Tuning a minibinder against an LprI family lysozyme inhibitor

The target is a lysozyme inhibitor LprI family protein from Pseudomonadota, or possibly one domain of it: MKSLVIAAVLTLATPLSYAASFDCQKASSSVEKAICSNPTLGKLDEALAENYRYMMASNIGDGARKDLRQTQRAWVAKRNKCADGACIEAAYRSRVDDVCDYPVISGIHPNCTSSDEIK

The starting design is a 65-residue minibinder: GPPPVFSPRQIRASLAHARKLRRRLRRGSPRARRQLRRMREAVDPAKASPEAREAYEAQIRIILA

In silico complex, binder last:
Amino acid sequence: MKSLVIAAVLTLATPLSYAASFDCQKASSSVEKAICSNPTLGKLDEALAENYRYMMASNIGDGARKDLRQTQRAWVAKRNKCADGACIEAAYRSRVDDVCDYPVISGIHPNCTSSDEIK
Amino acid sequence: GPPPVFSPRQIRASLAHARKLRRRLRRGSPRARRQLRRMREAVDPAKASPEAREAYEAQIRIILA
């Protein structure tokens, strides 16, 4: 009797390529592809997008909002010059924390994700 | 009537943020010290509504505890 061993491939759900700030199906640069292929970088991108959204929706003042917008654009350009994943990770970890350094004028600050919460 | 200025969810989030800042200050983080200084400089209690002033002071009490 020939035993057919059907190896059931238990596909643990591998995380899909994910970034919150851009569409991974349209990722074209080596930096964007690295973010999409590394779950830690994807989580950092999500945290940054979330923190940015919380701060922009908070009463930080128009000057801080303009600065946050301008420094975000500059940061994206700097991240896109990274040569490897370590550079990308370090850029994200610093920016995730920096975005939440703006004070909220009303005295209520949102609960941002800190970079050290993401492994 | 007018809605409350801060929802219970917003208040809980602000206290969680304050506890995180306290922990970072206790670890000697220069970034945390800068953040506290900027917070104190940005809020003028004399110009704040009573509710905003109370929320600010609740956060400061946690941060410095």

The site centers on a long target loop, Pro103 to Ser114, which offers nonpolar surfaces such as Ile108, the ring of His109 and exposed backbone groups. Acidic helices flank it, with Asp97 and Asp101 on one side and Asp116 and Glu117 on the other. The binder approaches with three helices and their neighboring loops.

All structures and binding changes here are computed by a model, not measured. Each mutant is built on the best design so far, called the working design, and compared with it.

Mutant 1. The short version for Phe6 to Met with Gln35 to Thr: worse predicted binding. The binder's Phe6 rests against the target's Ser106 and Ile108, while its Gln35, in helix 2, hydrogen bonds to the backbone of Cys100. The model cannot place the mutant reliably. Met lacks a flat ring and Thr has less reach, so either could be responsible.

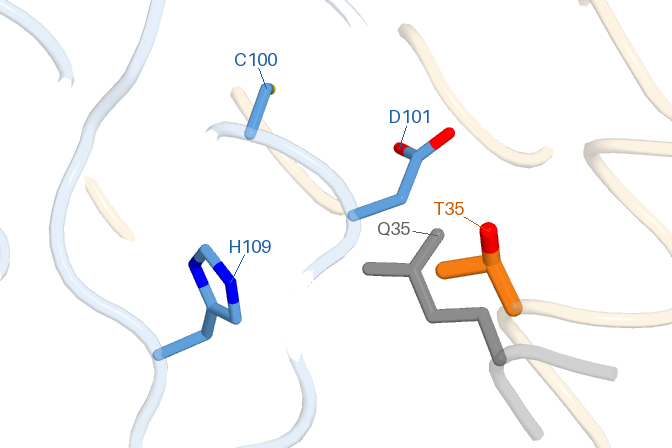
Gln35 to Thr near the target's Cys100, Asp101 and His109, with the old side chain gray, the new one orange and target residues blue. Only one of the repeated predictions is pictured each time, with dashes for its possible hydrogen bonds; the text goes by what most predictions agree on, which may be fewer bonds.

Mutant 2. From what the model says, Ser14 to Met likely diminishes binding. Ser14, in the binder's first helix, sits against the target's Ile108. A greasy side chain might seem a natural partner there, but no dependable complex emerges, perhaps because the gap is too tight for Met.

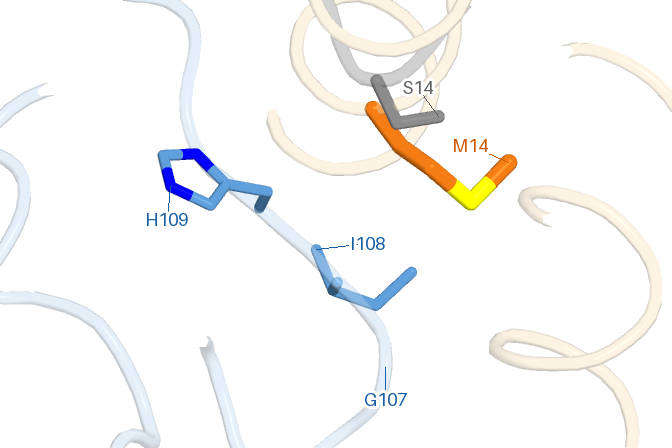
Ser14 to Met beside the target's Gly107, Ile108 and His109.

Mutant 3. If the binder swaps Lys20 to Ile, its complex is predicted to form much less readily. From helix 1, the lysine hydrogen bonds to the target's Asn111 and Cys112 backbone and makes a salt bridge with Glu117. The Ile side chain can do none of this, which probably explains why the mutant's position is uncertain.

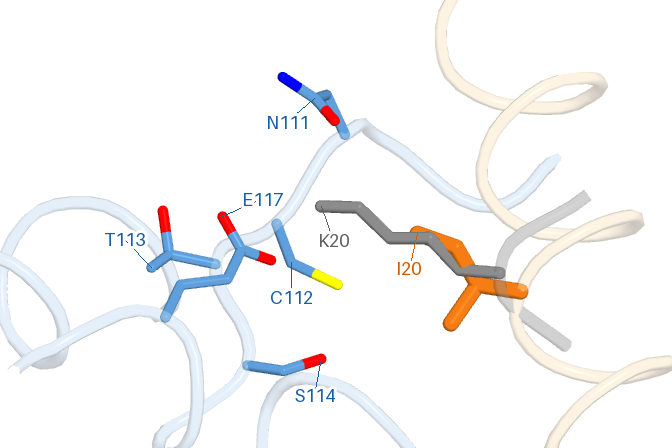
Lys20 to Ile near the target's Asn111, Cys112 and Glu117.

Mutant 4. Applied to the working design, Ala52 to Leu is predicted to be about binding-neutral. In helix 3, Ala52 only grazes the target's Ser106, whereas Leu settles against Gly107, and the binder's Gln35 gains a hydrogen bond to His109. But its Phe6 leaves Ser106 and its Ser14 leaves Ile108. The trade looks even, and Ala stays.

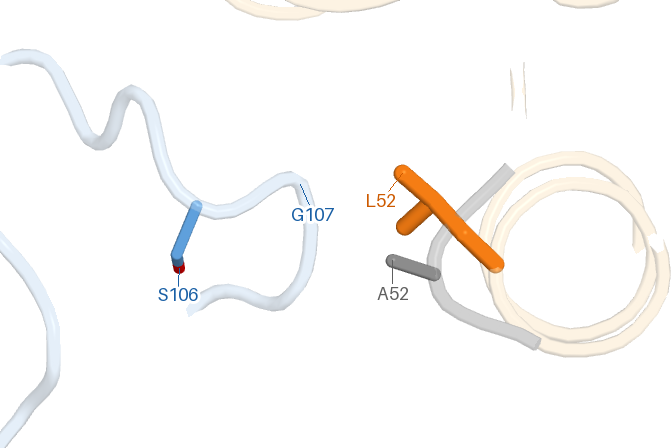
Ala52 to Leu beside the target's Ser106 and Gly107.

Mutant 5. For Gln10 to Phe with Gln59 to His, the short version is that binding is predicted to weaken. Gln10, in helix 1, just brushes the target's Ile108, and Gln59, in helix 3, hydrogen bonds to the Gly107 backbone. With no trustworthy structure for the mutant, crowding by Phe and a poorly aimed His are both plausible.

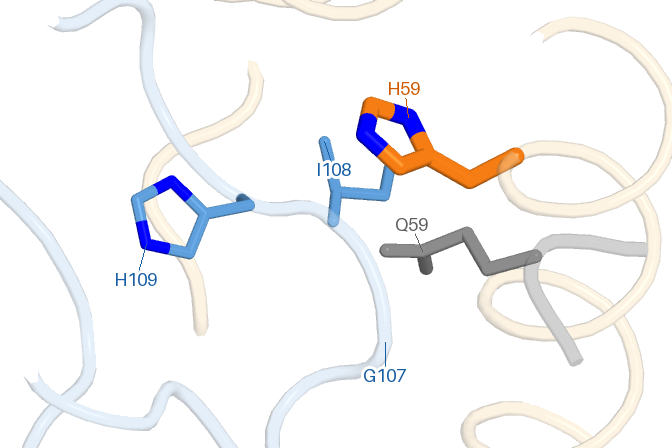
Gln59 to His near the target's Gly107, Ile108 and His109.

Mutant 6. According to the model, Arg31 to Glu with Ala55 to Met likely diminishes binding sharply. Arg31, in helix 2, forms salt bridges with the target's Asp98 and Asp101, and Ala55, in helix 3, touches Ile108. The mutant finds no convincing fit. Glu would put a negative charge among aspartates, though Met's bulk could also contribute.

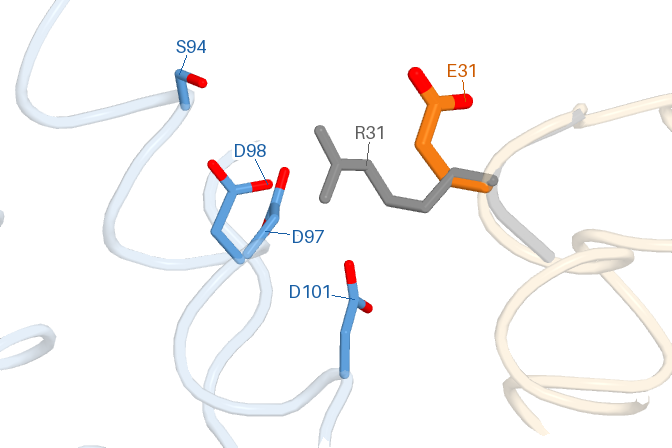
Arg31 to Glu, overlaid on the earlier design's pose, near the target's Asp97, Asp98 and Asp101.

Mutant 7. With Phe6 to Leu and Arg31 to Glu, the complex is expected to form less readily. Leu removes the binder ring that lies on the target's Ser106 and Ile108, and Glu again faces the aspartates. The model cannot settle on an arrangement. Charge repulsion would fit both Glu31 mutants, but neither tests that substitution alone.

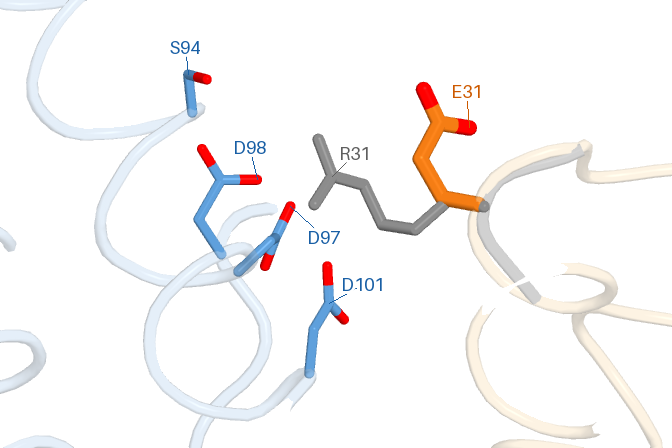
Arg31 to Glu, laid onto the earlier pose, with the target's Ser94, Asp97, Asp98 and Asp101.

Mutant 8. Applied to the working design, His17 to Phe with Arg31 to Thr favors binding in the prediction. His17, in helix 1, contacts only the target's His109, while Phe spreads across Cys100, His109, Pro110 and Asn111. Thr31 gives up the arginine's salt bridges and merely skims Asp97 and Asp116. Meanwhile the binder's Arg24 pairs with Asp116, its Arg34 and Gln35 bond to Asp101, and its Arg38 leaves Pro103. Broader packing and rearranged charge pairs may both help. Both substitutions enter the working design.

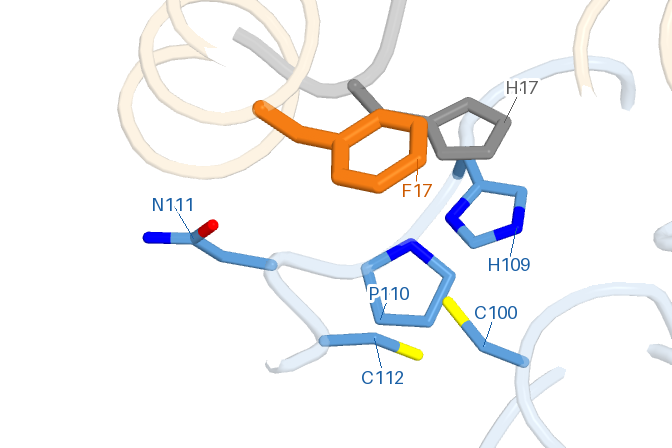
His17 to Phe among the target's Cys100, His109, Pro110, Asn111 and Cys112.

Mutant 9. The short version for Ala42 to Leu: much worse predicted binding. The methyl of Ala42, in the binder's second helix, lies against the target's Pro103. With Leu, the model has no reliable placement, which suggests the two surfaces meet too closely here to admit a branched side chain.

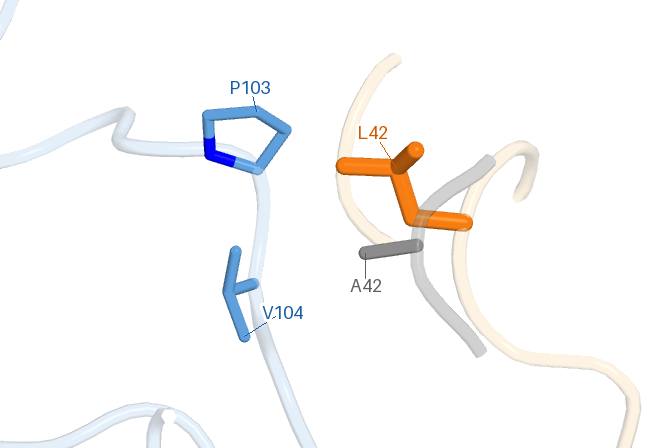
Ala42 to Leu beside the target's Pro103 and Val104.

Mutant 10. From what the model says, Ala16 to Glu with Lys20 to Pro likely weakens binding greatly. Ala16 hardly reaches the target's Asn111, whereas Lys20 bonds to Asn111, Cys112 and Glu117. No credible complex results. Proline is the stronger suspect, since it removes the lysine's amine and tends to disrupt a helix.

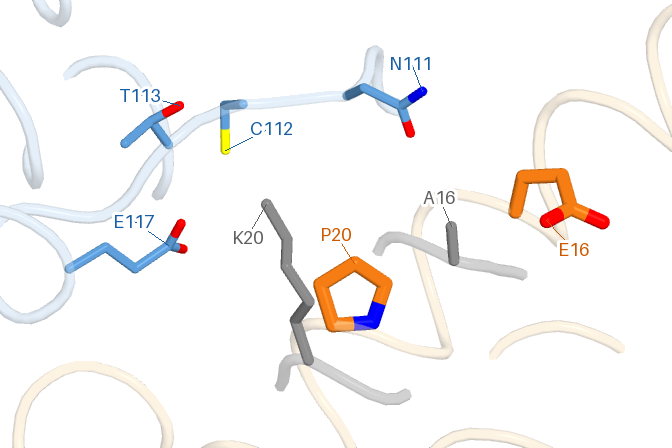
Lys20 to Pro and Ala16 to Glu near the target's Asn111, Cys112 and Glu117.

Mutant 11. If the binder takes Ala16 to Glu and Gln35 to Leu, its complex is predicted to form more readily. Leu35 trades hydrogen bonds with the target's Cys100 and Asp101 for packing against Cys100 and His109, suggesting that this spot suits a nonpolar side chain. Glu16 makes no lasting target contact, so its share is unclear, but its tolerance here points further toward proline in mutant 10. The binder's Phe17 now reaches Cys112 and its Arg24 pairs with Glu117, although some contacts lapse, including Lys20's with Asn111. Both substitutions are carried forward.

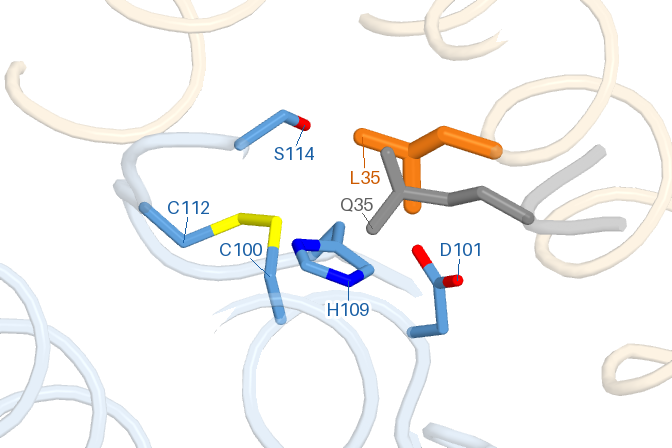
Gln35 to Leu near the target's Cys100, Asp101 and His109.

Mutant 12. In the working design, Phe17 to Gln with Gln59 to Leu is predicted to strongly disfavor binding. Phe17 covers the target's His109, Asn111 and Cys112, and Gln59 now lies against Ile108 and His109, hydrogen bonding to the latter's backbone. The mutant cannot be positioned with confidence. Losing the ring, the bond or both could loosen the hold around His109.

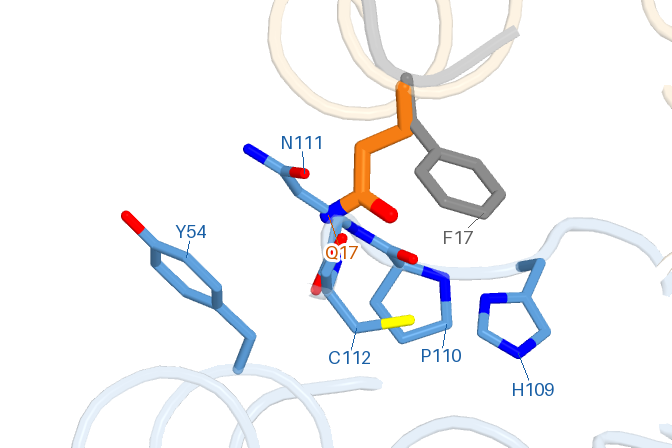
Phe17 to Gln, overlaid on the earlier design's pose, near the target's His109, Pro110, Asn111 and Cys112.

Mutant 13. The short version for Ser29 to Asn with Thr31 to Ile: binding is expected to be poorer. By now both Ser29, in a binder loop, and Thr31 hydrogen bond to the target's Asp116. Asn keeps its bond, but Ile can only lean on the aspartate, and the binder's Val43 also slips off Ile105. The missing hydroxyl at 31 is a reasonable, though unisolated, explanation.

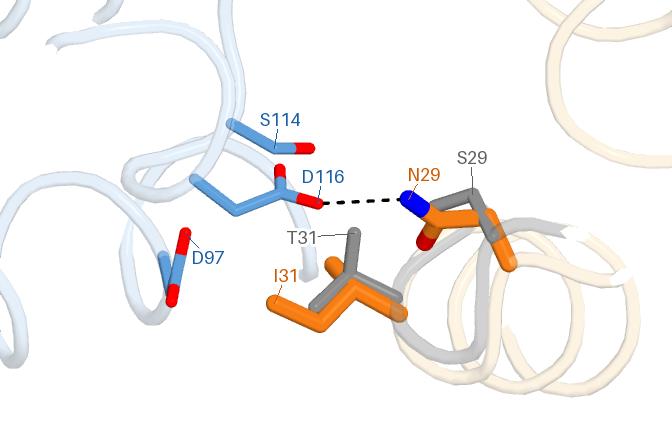
Thr31 to Ile and Ser29 to Asn near the target's Asp97, Ser114 and Asp116.

Mutant 14. The model indicates that Ala48 to Leu likely enhances binding. Ala48, in the loop before helix 3, has no consistent contact with the target. Leu reaches Ser106 and Gly107, apparently covering free surface without costing contacts elsewhere. It joins the working design.

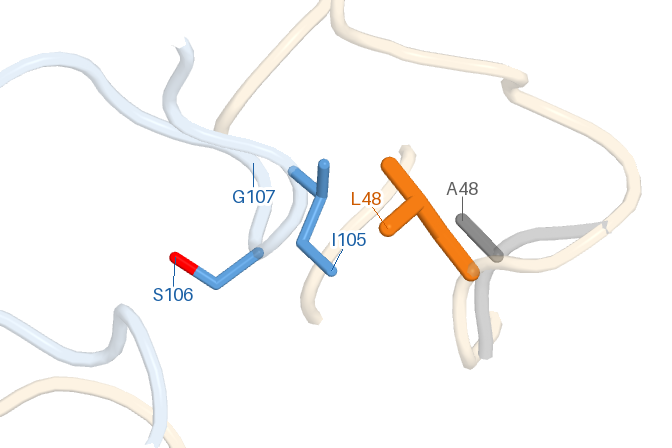
Ala48 to Leu beside the target's Ile105, Ser106 and Gly107.

Mutant 15. Given Val5 to Phe and Leu35 to Phe, the complex is expected to form less readily. Val5, near the binder's N-terminus, grazes the target's Asn59, and its replacement finds no steady partner. Phe35 keeps Asp101 but exchanges Cys100 and His109 for Tyr102 and Pro103. Despite some new contacts elsewhere, the binder's Phe17 loses Asn111 and its Arg24 loses the Asp116 salt bridge. The ring may be too large for the space Leu fills.

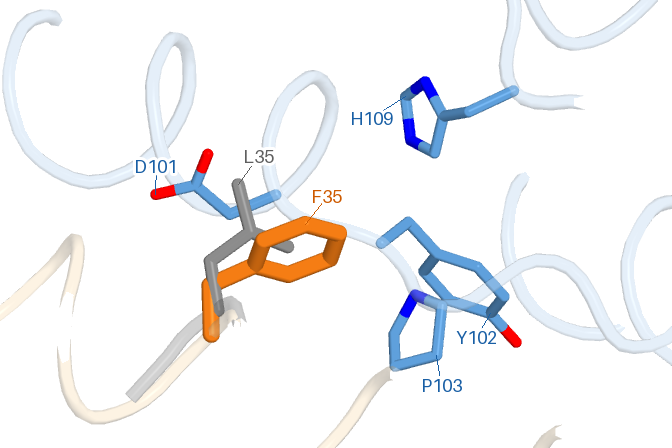
Leu35 to Phe, with the old binder laid onto the new pose, near the target's Asp101, Tyr102, Pro103 and His109.

Mutant 16. Applied to the working design, Phe17 to Glu with Thr31 to His heavily disfavors modelled binding. Glu puts a charge where the binder's ring meets the target's His109, Asn111 and Cys112, and His replaces the small hydroxyl-bearing partner of Asp116. No dependable structure is available to apportion the loss.

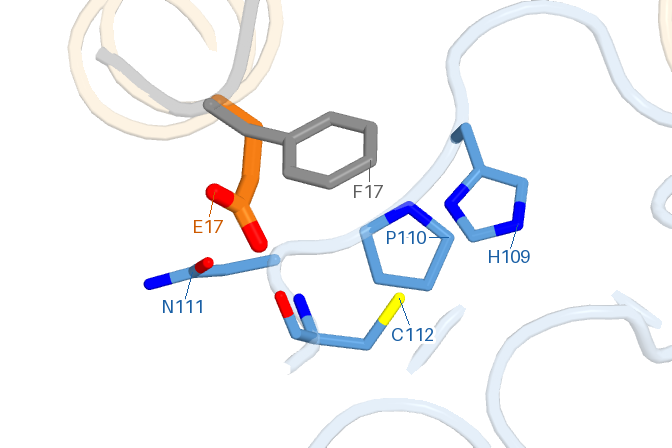
Phe17 to Glu, overlaid on the earlier design's pose, near the target's His109, Pro110, Asn111 and Cys112.

Mutant 17. The short version for Phe17 to Val: far worse computed binding. Val still touches the target's Asn111 but falls short of His109 and Cys112. The binder's Leu48 also loses Gly107, and its Gln59 no longer packs against Ile108 and His109. This lone substitution suggests that being nonpolar is not enough, and that the broad ring helps seat other parts of the binder.

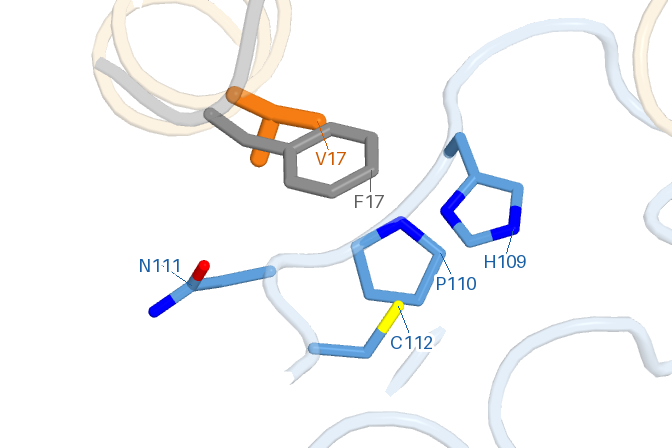
Phe17 to Val beside the target's His109, Pro110, Asn111 and Cys112.

Mutant 18. From what the model says, Phe17 to Gln with Val43 to Tyr likely cuts binding substantially. Gln again takes the ring away from the target's His109, Asn111 and Cys112, while Tyr enlarges a binder loop residue that meets Ile105. The placement is unreliable. Losing Phe17 may be enough to explain the result, so little can be said about Tyr43.

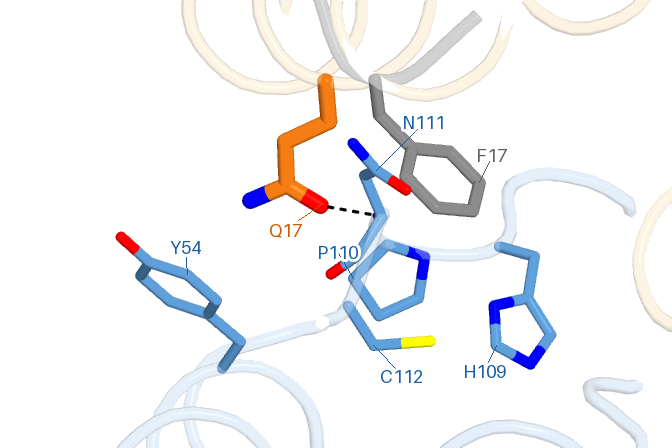
Phe17 to Gln near the target's Tyr54, His109, Asn111 and Cys112.

Mutant 19. If the binder undergoes Phe6 to Arg and Ala55 to Ser, its complex is predicted to form less readily. Phe6 lies on the target's Asn59 and Ile108, whereas Arg scarcely meets Ile108. Ser55 makes fuller contact with Ile108 than Ala does, but the binder's Ser14 loses Ile108, Leu48 loses Gly107 and Gln59 stops packing against His109. A charged, flexible chain is probably a poor replacement for the ring, although Ser may contribute.

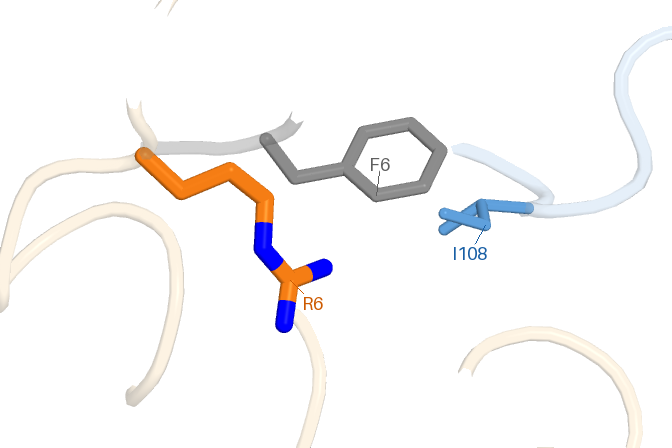
Phe6 to Arg, with the old binder laid onto the new pose, beside the target's Ile108.

The best design overall is mutant 14, which carries Glu16, Phe17, Thr31, Leu35 and Leu48. It is predicted to bind far better than the start, and the model is confident in its interface: GPPPVFSPRQIRASLEFARKLRRRLRRGSPTARRLLRRMREAVDPAKLSPEAREAYEAQIRIILA

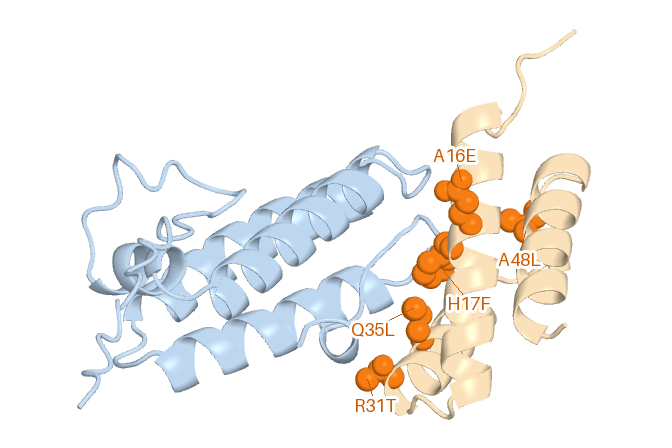
The whole final complex, with the target pale blue, the binder pale orange and side chains that differ from the start as orange spheres.

So what does this target want from a binder? The predictions favor close, well-sized packing along its long loop. Binder position 17 does best with a broad aromatic ring over the target's His109, Asn111 and Cys112, and every mutant that gives up Phe17 fares much worse. Leu48 adds cover over Ser106 and Gly107. With less certainty, because they are only tested in pairs, the predictions favor Leu35 against Cys100 and His109, Phe6 on Ile108, and Gln59 bonding to the loop's backbone.

On the acidic flanks, the favored design supplies positive charges and hydroxyls. The binder's Lys20 pairs with Glu117 and bonds to the Cys112 backbone, Arg24 pairs with Asp116 and Glu117, and Arg34 pairs with Asp97 and Asp101. Its Ser29 and Thr31 hydrogen bond to Asp116.

The predictions argue against added bulk where the binder's Ser14 and Ala42 already touch the target, against a small or polar residue at 17, and against losing the lysine at 20. More tentatively, they disfavor an acid at 31 and a large ring at 35. Extra size appears to pay where it reaches uncovered target surface and leaves the neighboring contacts in place.